The binder covers a patch of strands and neighbouring loops on multiubiquitin from Nitrosopumilales, where nonpolar side chains lie among asparagines, lysines and an arginine. All structures and outcomes here are computed, and none is measured.

The target sequence, possibly a single domain of the protein: MPDQSIPINILVNNKPFKAPKNPMTGREIKELADAPLNYLLVFVVKDPDPVAGGDDKIINDNDSIELKSGMRFRVVNPATFGW

The starting design, a 64-residue minibinder: SSAAEIWDRVFMIMVAYGMKRPRRVAREYRRILARNRVSPEDRDGIENFIDNWEELARERAAAQ

Folding the sequences together gives this model.
């Protein structure tokens, strides 16, 4: 197996971060981004499939996510989140 | 350039220009894709980042 790890680069609210581990939970991603933990973490899905329900995905605090470089996330105040 | 070098360059471009110059970031990423051998997975990731910065630029233009 390759001995060298490539840092995983993600975006959270247009800010770049290098993931310190993989996988990460939703809570850990919010902590990495210094986001309030009561905010919702949303995974932005490229070219969602409306038939298969490929809309952006809310990531719960305890959900574990296998990260890849190029993933985009948003953190949103649930008070302003539309249904 | 190696994958690690490409992603380091990608990161530094976002740090240098990100929120201030989103179209510049997207342009630099396209240059990376044009000038380097990039795996399909890494190309997809970089293109996803291009989308982010172009969306930001369009949002700002609409809000002026």
């Amino acid at each position: 197996m390759p001995d060298q790890s490539i840092p995983i680069n993600i975006l959270v609210n247009n800010k770049p971060f290098k993931a310190p581990k993989n996988p990460m939970t939703g809570r850990e991603i919010k902590e990495l981004a210094d986001a309030p933990l009561n905010y919702l973490l949303v995974f932005v899905v490229k070219d969602p499939d409306p038939v298969a329900g490929g809309d952006d995905k809310i990531i719960n605090d305890n959900d574990s996510i296998e990260l890849k470089s190029g993933m985009r996330f948003r953190v949103v105040n649930p008070a302003t989140f539309g249904w | 350039s190696s994958a690690a070098e490409i992603w380091d360059r990608v990161f530094m471009i976002m740090v240098a220009y990100g929120m201030k110059r989103p179209r510049r970031v997207a342009r630099e990423y396209r240059r990376i894709l044009a000038r380097n051998r990039v795996s399909p997975e890494d190309r997809d990731g970089i293109e996803n980042f291009i989308d982010n910065w172009e969306e930001l630029a369009r949002e700002r233009a609409a809000a002026q």

From the binder's first helix, Trp7, Phe11 and Met14 reach a surface that includes target Asn9, Leu11 and Pro16. From its third helix, Asn48, Phe49, Asn52 and Trp53 cover the area around target Leu11, Gly70 and Arg72, while Glu47 and Glu55 pair with target Lys46 and Arg72. Every swap is made in the binder, on the best design so far, called the reference.

## Variant 1: Glu55 to Arg

The Glu55 to Arg variant is predicted to bind far less strongly. Glu55 forms a salt bridge with target Arg72, and after the swap the binder cannot be placed reliably. The likely cause is that attraction between opposite charges becomes repulsion. The starting design remains the reference.

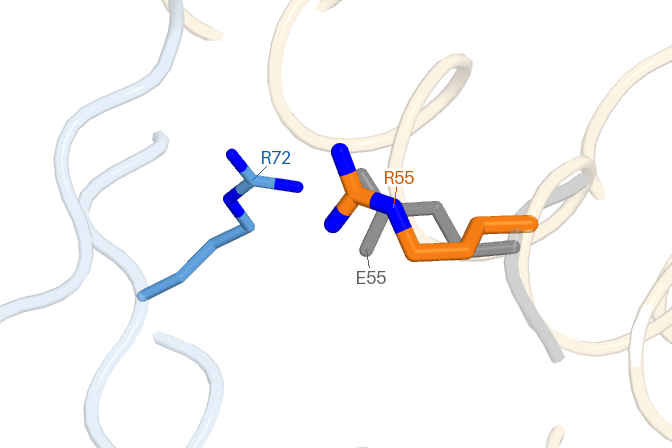
Glu55 to Arg beside target Arg72, with the old side chain gray, the new one orange and the target blue. Only one of the repeated predictions is pictured each time, with dashes for its possible hydrogen bonds; the text follows the consensus of the predictions, so the two can differ.

## Variant 2: Phe49 to Pro, Asp51 to Pro

Swapping both Phe49 and Asp51 to Pro seems to hurt predicted binding badly. Phe49 rests against target Asn9, Ile10, Leu11, Gly70 and Arg72, whereas Asp51 only grazes target Lys46 and Arg72. The variant has no dependable bound arrangement. Proline lacks the backbone hydrogen that holds a helix together, so distortion of the third helix may compound the loss of the ring. Neither swap is kept.

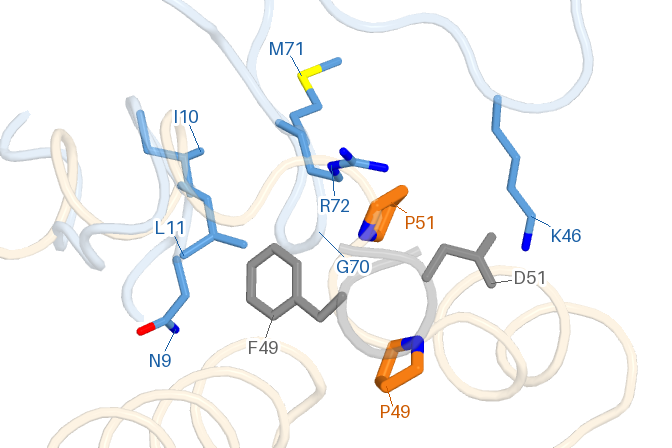
Phe49 to Pro and Asp51 to Pro, overlaid on the earlier pose, near target Asn9, Leu11, Lys46 and Arg72.

## Variant 3: Trp7 to Gln

In the Trp7 to Gln variant, the modelled interaction is greatly weakened. Trp7 lies against target Asn9 and Ser69, but the variant's placement is too uncertain to show what glutamine does. In this sequence, the smaller polar side chain apparently cannot stand in for the broad ring. The reference is unchanged.

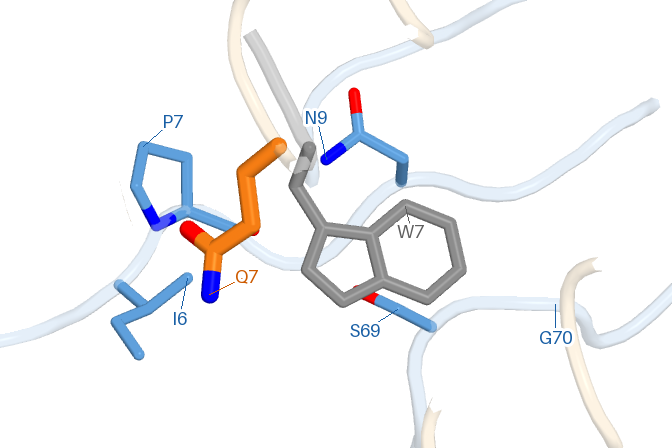
Trp7 to Gln, overlaid on the earlier pose, with target Pro7, Asn9 and Ser69.

## Variant 4: Glu41 to Lys, Phe49 to Met

The variant with Glu41 to Lys and Phe49 to Met is expected to bind much less strongly. No convincing complex emerges. Glu41, in the third helix, brushes target Lys68, which could repel a lysine, and methionine replaces a flat ring with a flexible chain. Either swap could be responsible, and both are dropped.

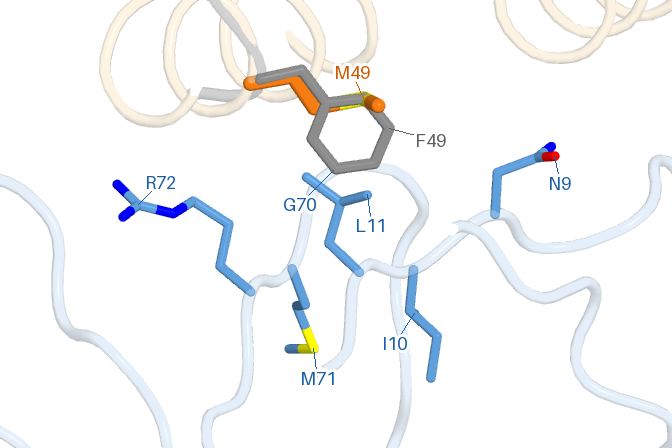
Phe49 to Met, overlaid on the earlier pose, among target Asn9, Ile10, Leu11, Gly70 and Arg72.

## Variant 5: Asn52 to Ala

Asn52 to Ala seems to help predicted binding. Asn52 touches target Leu11 and Arg72 and hydrogen-bonds to target Asn14 and Arg72. Alanine still meets Arg72 and has a backbone hydrogen bond to Asn14, while binder Phe49 loses contact with target Asn9. These changes do not readily explain a gain, though the asparagine's bonds may not repay the cost of shedding water. This variant becomes the reference.

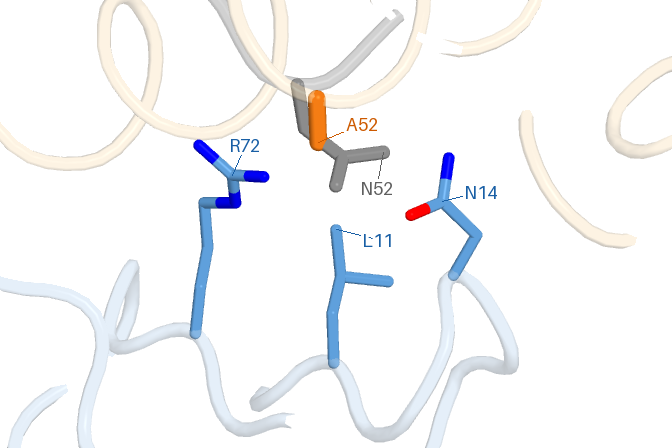
Asn52 to Ala with target Leu11, Asn14 and Arg72.

## Variant 6: Trp7 to Gln, Glu55 to Asp

With Trp7 to Gln and Glu55 to Asp, the computed interaction is strengthened. Where tryptophan leans on target Asn9, Ser69 and Gly70, glutamine meets target Pro7 and hydrogen-bonds to Asn9 and Ser69, with a backbone bond to Asn9 as well. The shorter Asp55 gives up the salt bridge to target Arg72. Binder Ala4, Phe49 and Trp53 gain contacts with target Ile6, Asn9 and Leu11, respectively, and Ala52 loses its bond to target Asn14.

Both swaps enter the reference. The glutamine that fares poorly in the starting design now has Ala52 and Asp55 for company, so its effect appears to depend on the rest of the sequence.

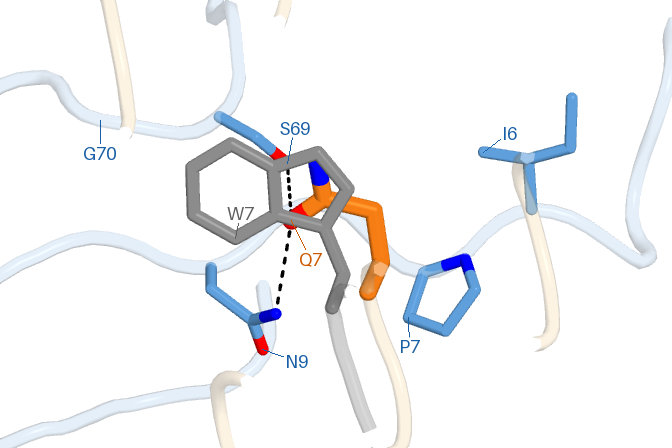
Trp7 to Gln with target Pro7, Asn9, Ser69 and Gly70.

## Variant 7: Ala4 to Ile, Gly45 to Ser

The variant with Ala4 to Ile and Gly45 to Ser is predicted to bind far less strongly. In the first helix, Ala4 touches target Ile6, whereas isoleucine spreads from target Gln4 to Pro7. In the third, Ser45 presses on target Ser69, which glycine hardly reaches, and Asn48 gains contacts with target Lys46 and Gly70. The added contacts do not explain the loss, although crowding is possible. Neither swap is kept.

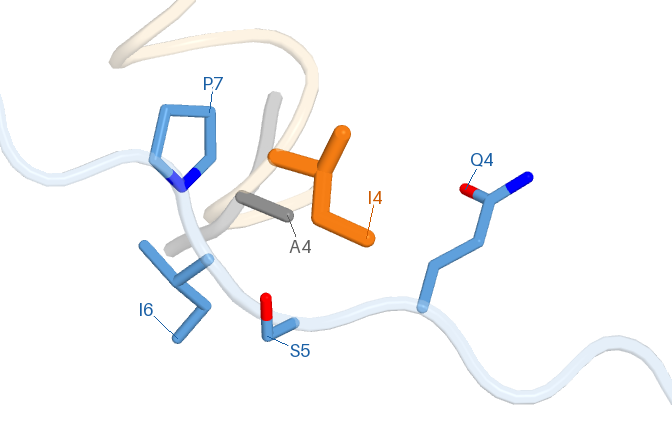
Ala4 to Ile against target Gln4, Ser5, Ile6 and Pro7.

## Variant 8: Asp55 to Arg

Asp55 to Arg seems to hurt modelled binding severely. Asp55 only skims target Arg72, yet the variant has no well-defined position on the target. Since there is no salt bridge to lose this time, the arginine itself is the likely problem, bringing positive charge to a positive surface. Asp55 stays.

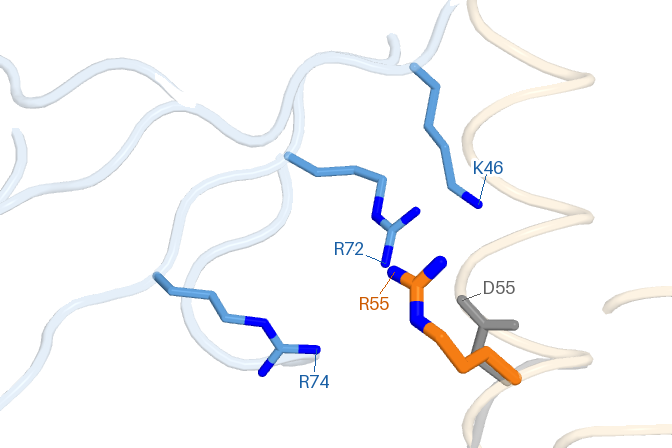
Asp55 to Arg, overlaid on the earlier pose, with target Lys46, Arg72 and Arg74.

## Variant 9: Phe49 to Met

In the Phe49 to Met variant, the predicted interaction is sharply weakened. The ring covers target Asn9, Ile10, Leu11 and Gly70, and without it no trustworthy complex is found. Made alone, the swap shows that being nonpolar is not enough here, and the site probably needs the rigid aromatic shape. Phe49 is retained.

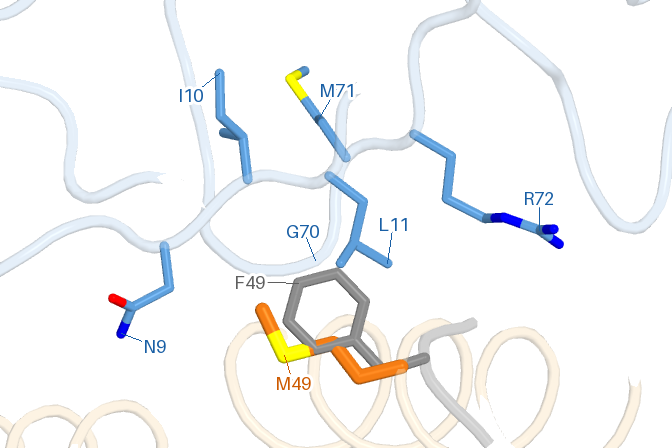
Phe49 to Met among target Asn9, Ile10, Leu11, Gly70 and Arg72.

## Variant 10: Asp8 to Glu, Trp53 to Phe

The variant with Asp8 to Glu and Trp53 to Phe is expected to bind more strongly. Position 8, in the first helix, keeps its salt bridge to target Lys18. Phe53 stays on target Leu11 but lacks tryptophan's contact with target Asn14. The longer acid may reach its partner more easily, or the smaller ring may fit better, but their effects cannot be separated. Both join the reference.

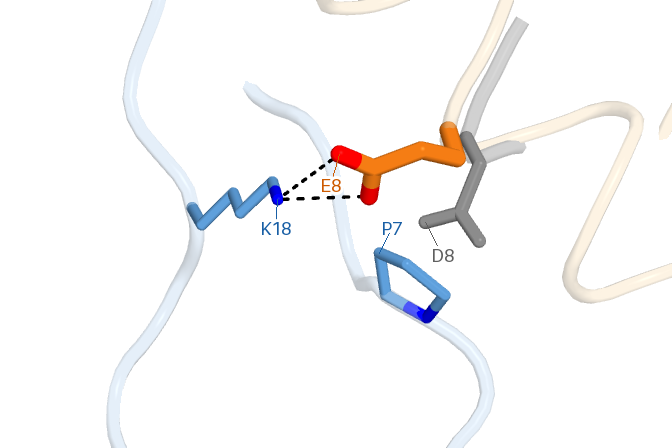
Asp8 to Glu with target Pro7 and Lys18.

## Variant 11: Asp55 to Arg, Leu56 to Val

Asp55 to Arg with Leu56 to Val seems to hurt computed binding. Arg55 makes no lasting contact, losing aspartate's light touch on target Arg72, and valine, like leucine, only grazes target Asn14. Charge repulsion is again plausible, and valine is also less suited to a helix. The reference stands.

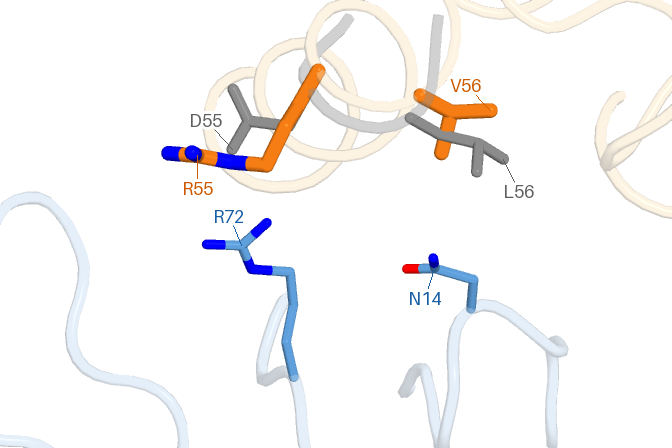
Leu56 to Val and Asp55 to Arg with target Asn14 and Arg72.

## Variant 12: Val10 to Arg, Glu47 to Gly

With Val10 to Arg and Glu47 to Gly, the modelled interaction is greatly weakened. In the reference, Val10 scarcely meets target Asn9 and Glu47 scarcely meets target Lys46, yet the variant cannot be positioned with confidence. The damage may lie within the binder, since arginine could disturb packing around the first helix and glycine could loosen the third. Both swaps are dropped.

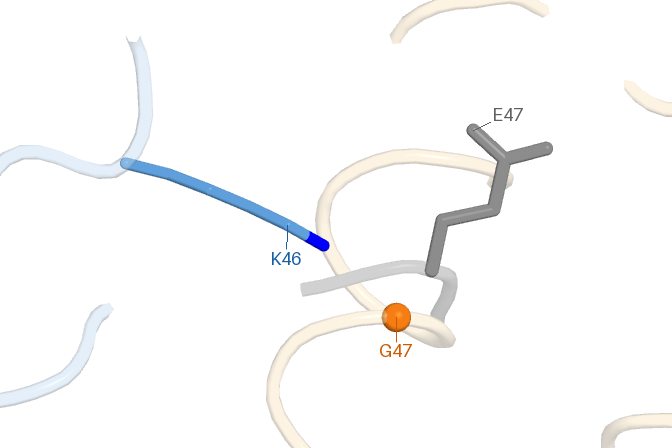
Glu47 to Gly beside target Lys46.

## Variant 13: Asp51 to Glu, Asp55 to Ser

The variant with Asp51 to Glu and Asp55 to Ser is predicted to bind about as strongly. Both aspartates lie at the fringe of target Arg72. Glu51 remains there, while Ser55 has no persistent contact. An acid at position 55 thus appears dispensable, at least alongside Glu51. The reference is unchanged.

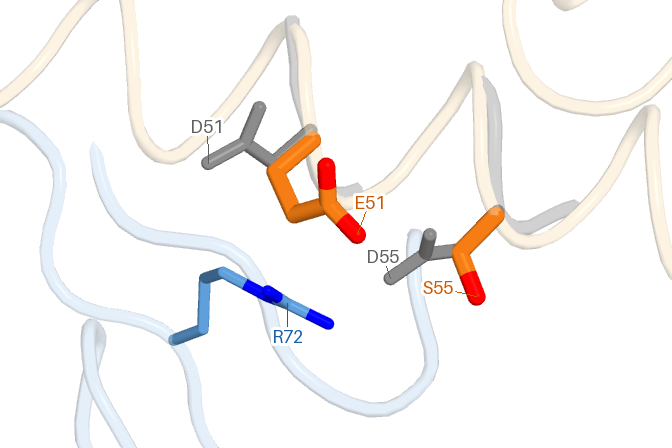
Asp51 to Glu and Asp55 to Ser near target Arg72.

## Variant 14: Met19 to Ser

Met19 to Ser seems to matter little for predicted binding. From a binder loop, methionine rests on target Asn14, a contact that serine does not maintain and that presumably contributes little. Met19 stays in the reference.

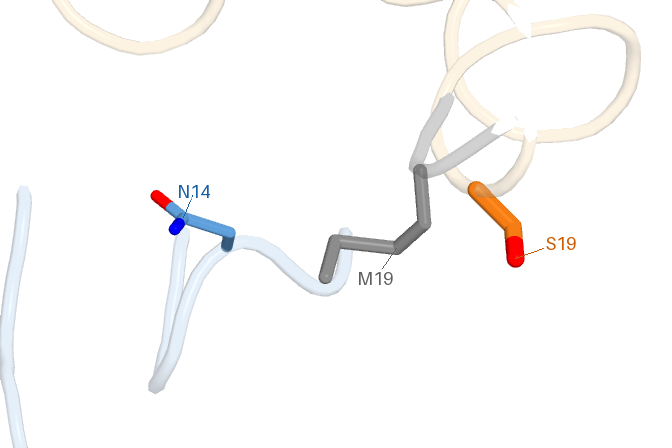
Met19 to Ser near target Asn14.

## Variant 15: Gln7 to Gly, Phe53 to Trp

With Gln7 to Gly and Phe53 to Trp, the computed interaction is much weakened. Glycine keeps the backbone bond to target Asn9 but loses the side-chain bonds to target Asn9 and Ser69 and the contact with target Pro7. Trp53 regains target Asn14, binder Ile6 meets target Ile6, and binder Glu41 pairs with target Lys68. Meanwhile, binder Ala4, Met19 and Phe49 lose contact with target Ile6, Asn14 and Arg72, respectively. The missing side chain and a more flexible helix may shift the whole fit. Neither swap is kept.

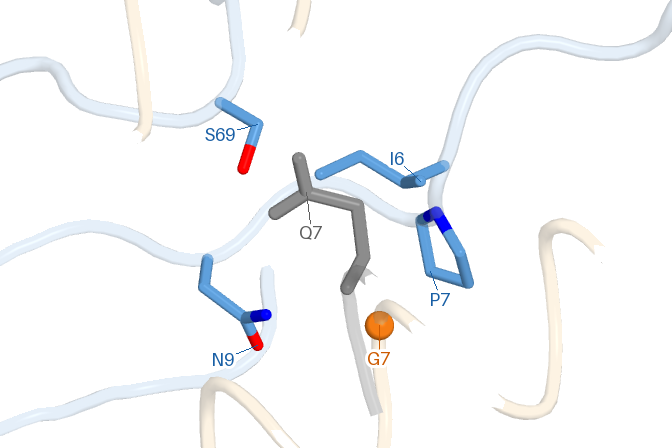
Gln7 to Gly with target Ile6, Pro7, Asn9 and Ser69.

## Variant 16: Gln7 to Trp, Phe53 to Trp

The variant with Gln7 to Trp and Phe53 to Trp is expected to bind less strongly. Trp7 lies against target Asn9 and Ser69 and keeps the backbone bond, but lacks glutamine's side-chain bonds, which may account for the decline. Binder Ala3 also leaves target Ile6, although Trp53 adds contact with target Asn14 and Asp55 pairs with target Arg72. This variant differs from the previous one only at position 7, so tryptophan appears better tolerated there than glycine. The reference stands.

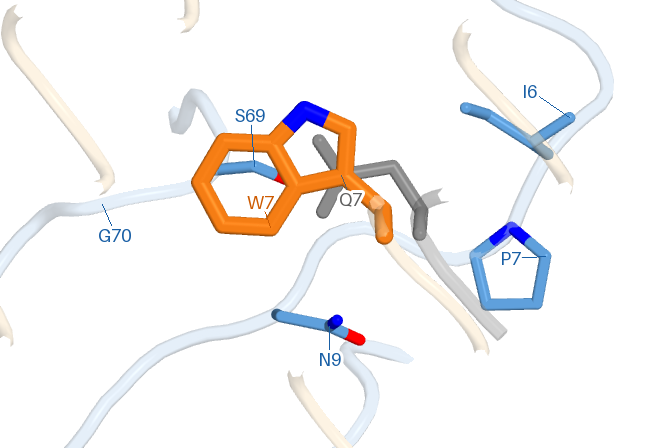
Gln7 to Trp with target Pro7, Asn9, Ser69 and Gly70.

## What the target wants

The best design is variant 10, which carries Trp7 to Gln, Asp8 to Glu, Asn52 to Ala, Trp53 to Phe and Glu55 to Asp. Its interface is modelled with confidence, and it is predicted to bind far better than the start.

The final sequence: SSAAEIQERVFMIMVAYGMKRPRRVAREYRRILARNRVSPEDRDGIENFIDAFEDLARERAAAQ

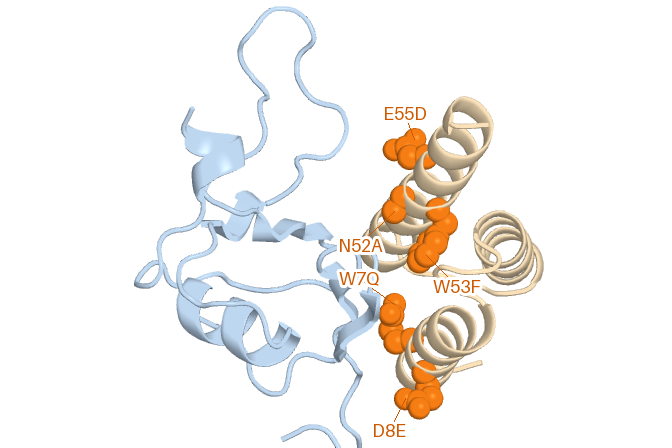
The final complex, with the target pale blue, the binder pale orange and side chains that differ from the start as orange spheres.

The predictions favor a nonpolar centre over the target's strands. Binder Phe49 has the clearest support, since even methionine cannot replace it. Phe53 and Met14 join it on target Leu11, Phe11 spans target Asn9 and Pro16 to Lys18, and Asn48 bonds to the backbone of target Gly70, although binder positions 11, 14 and 48 are untested. At position 52, alanine is preferred to asparagine.

Around this centre, the favored binder has Gln7 hydrogen-bonding to target Asn9 and Ser69, an advantage seen only alongside other swaps. Acidic Glu8 and Asp44 pair with target Lys18 and Lys46. Binder position 55 accepts an acid or, with Glu51, serine, and position 19 also tolerates serine.

The predictions argue against arginine at binder position 55, near target Arg72. On the less certain evidence of paired swaps, they also disfavor introducing proline or glycine into the contacting helices, placing arginine at position 10, and enlarging Ala4 and Gly45 together.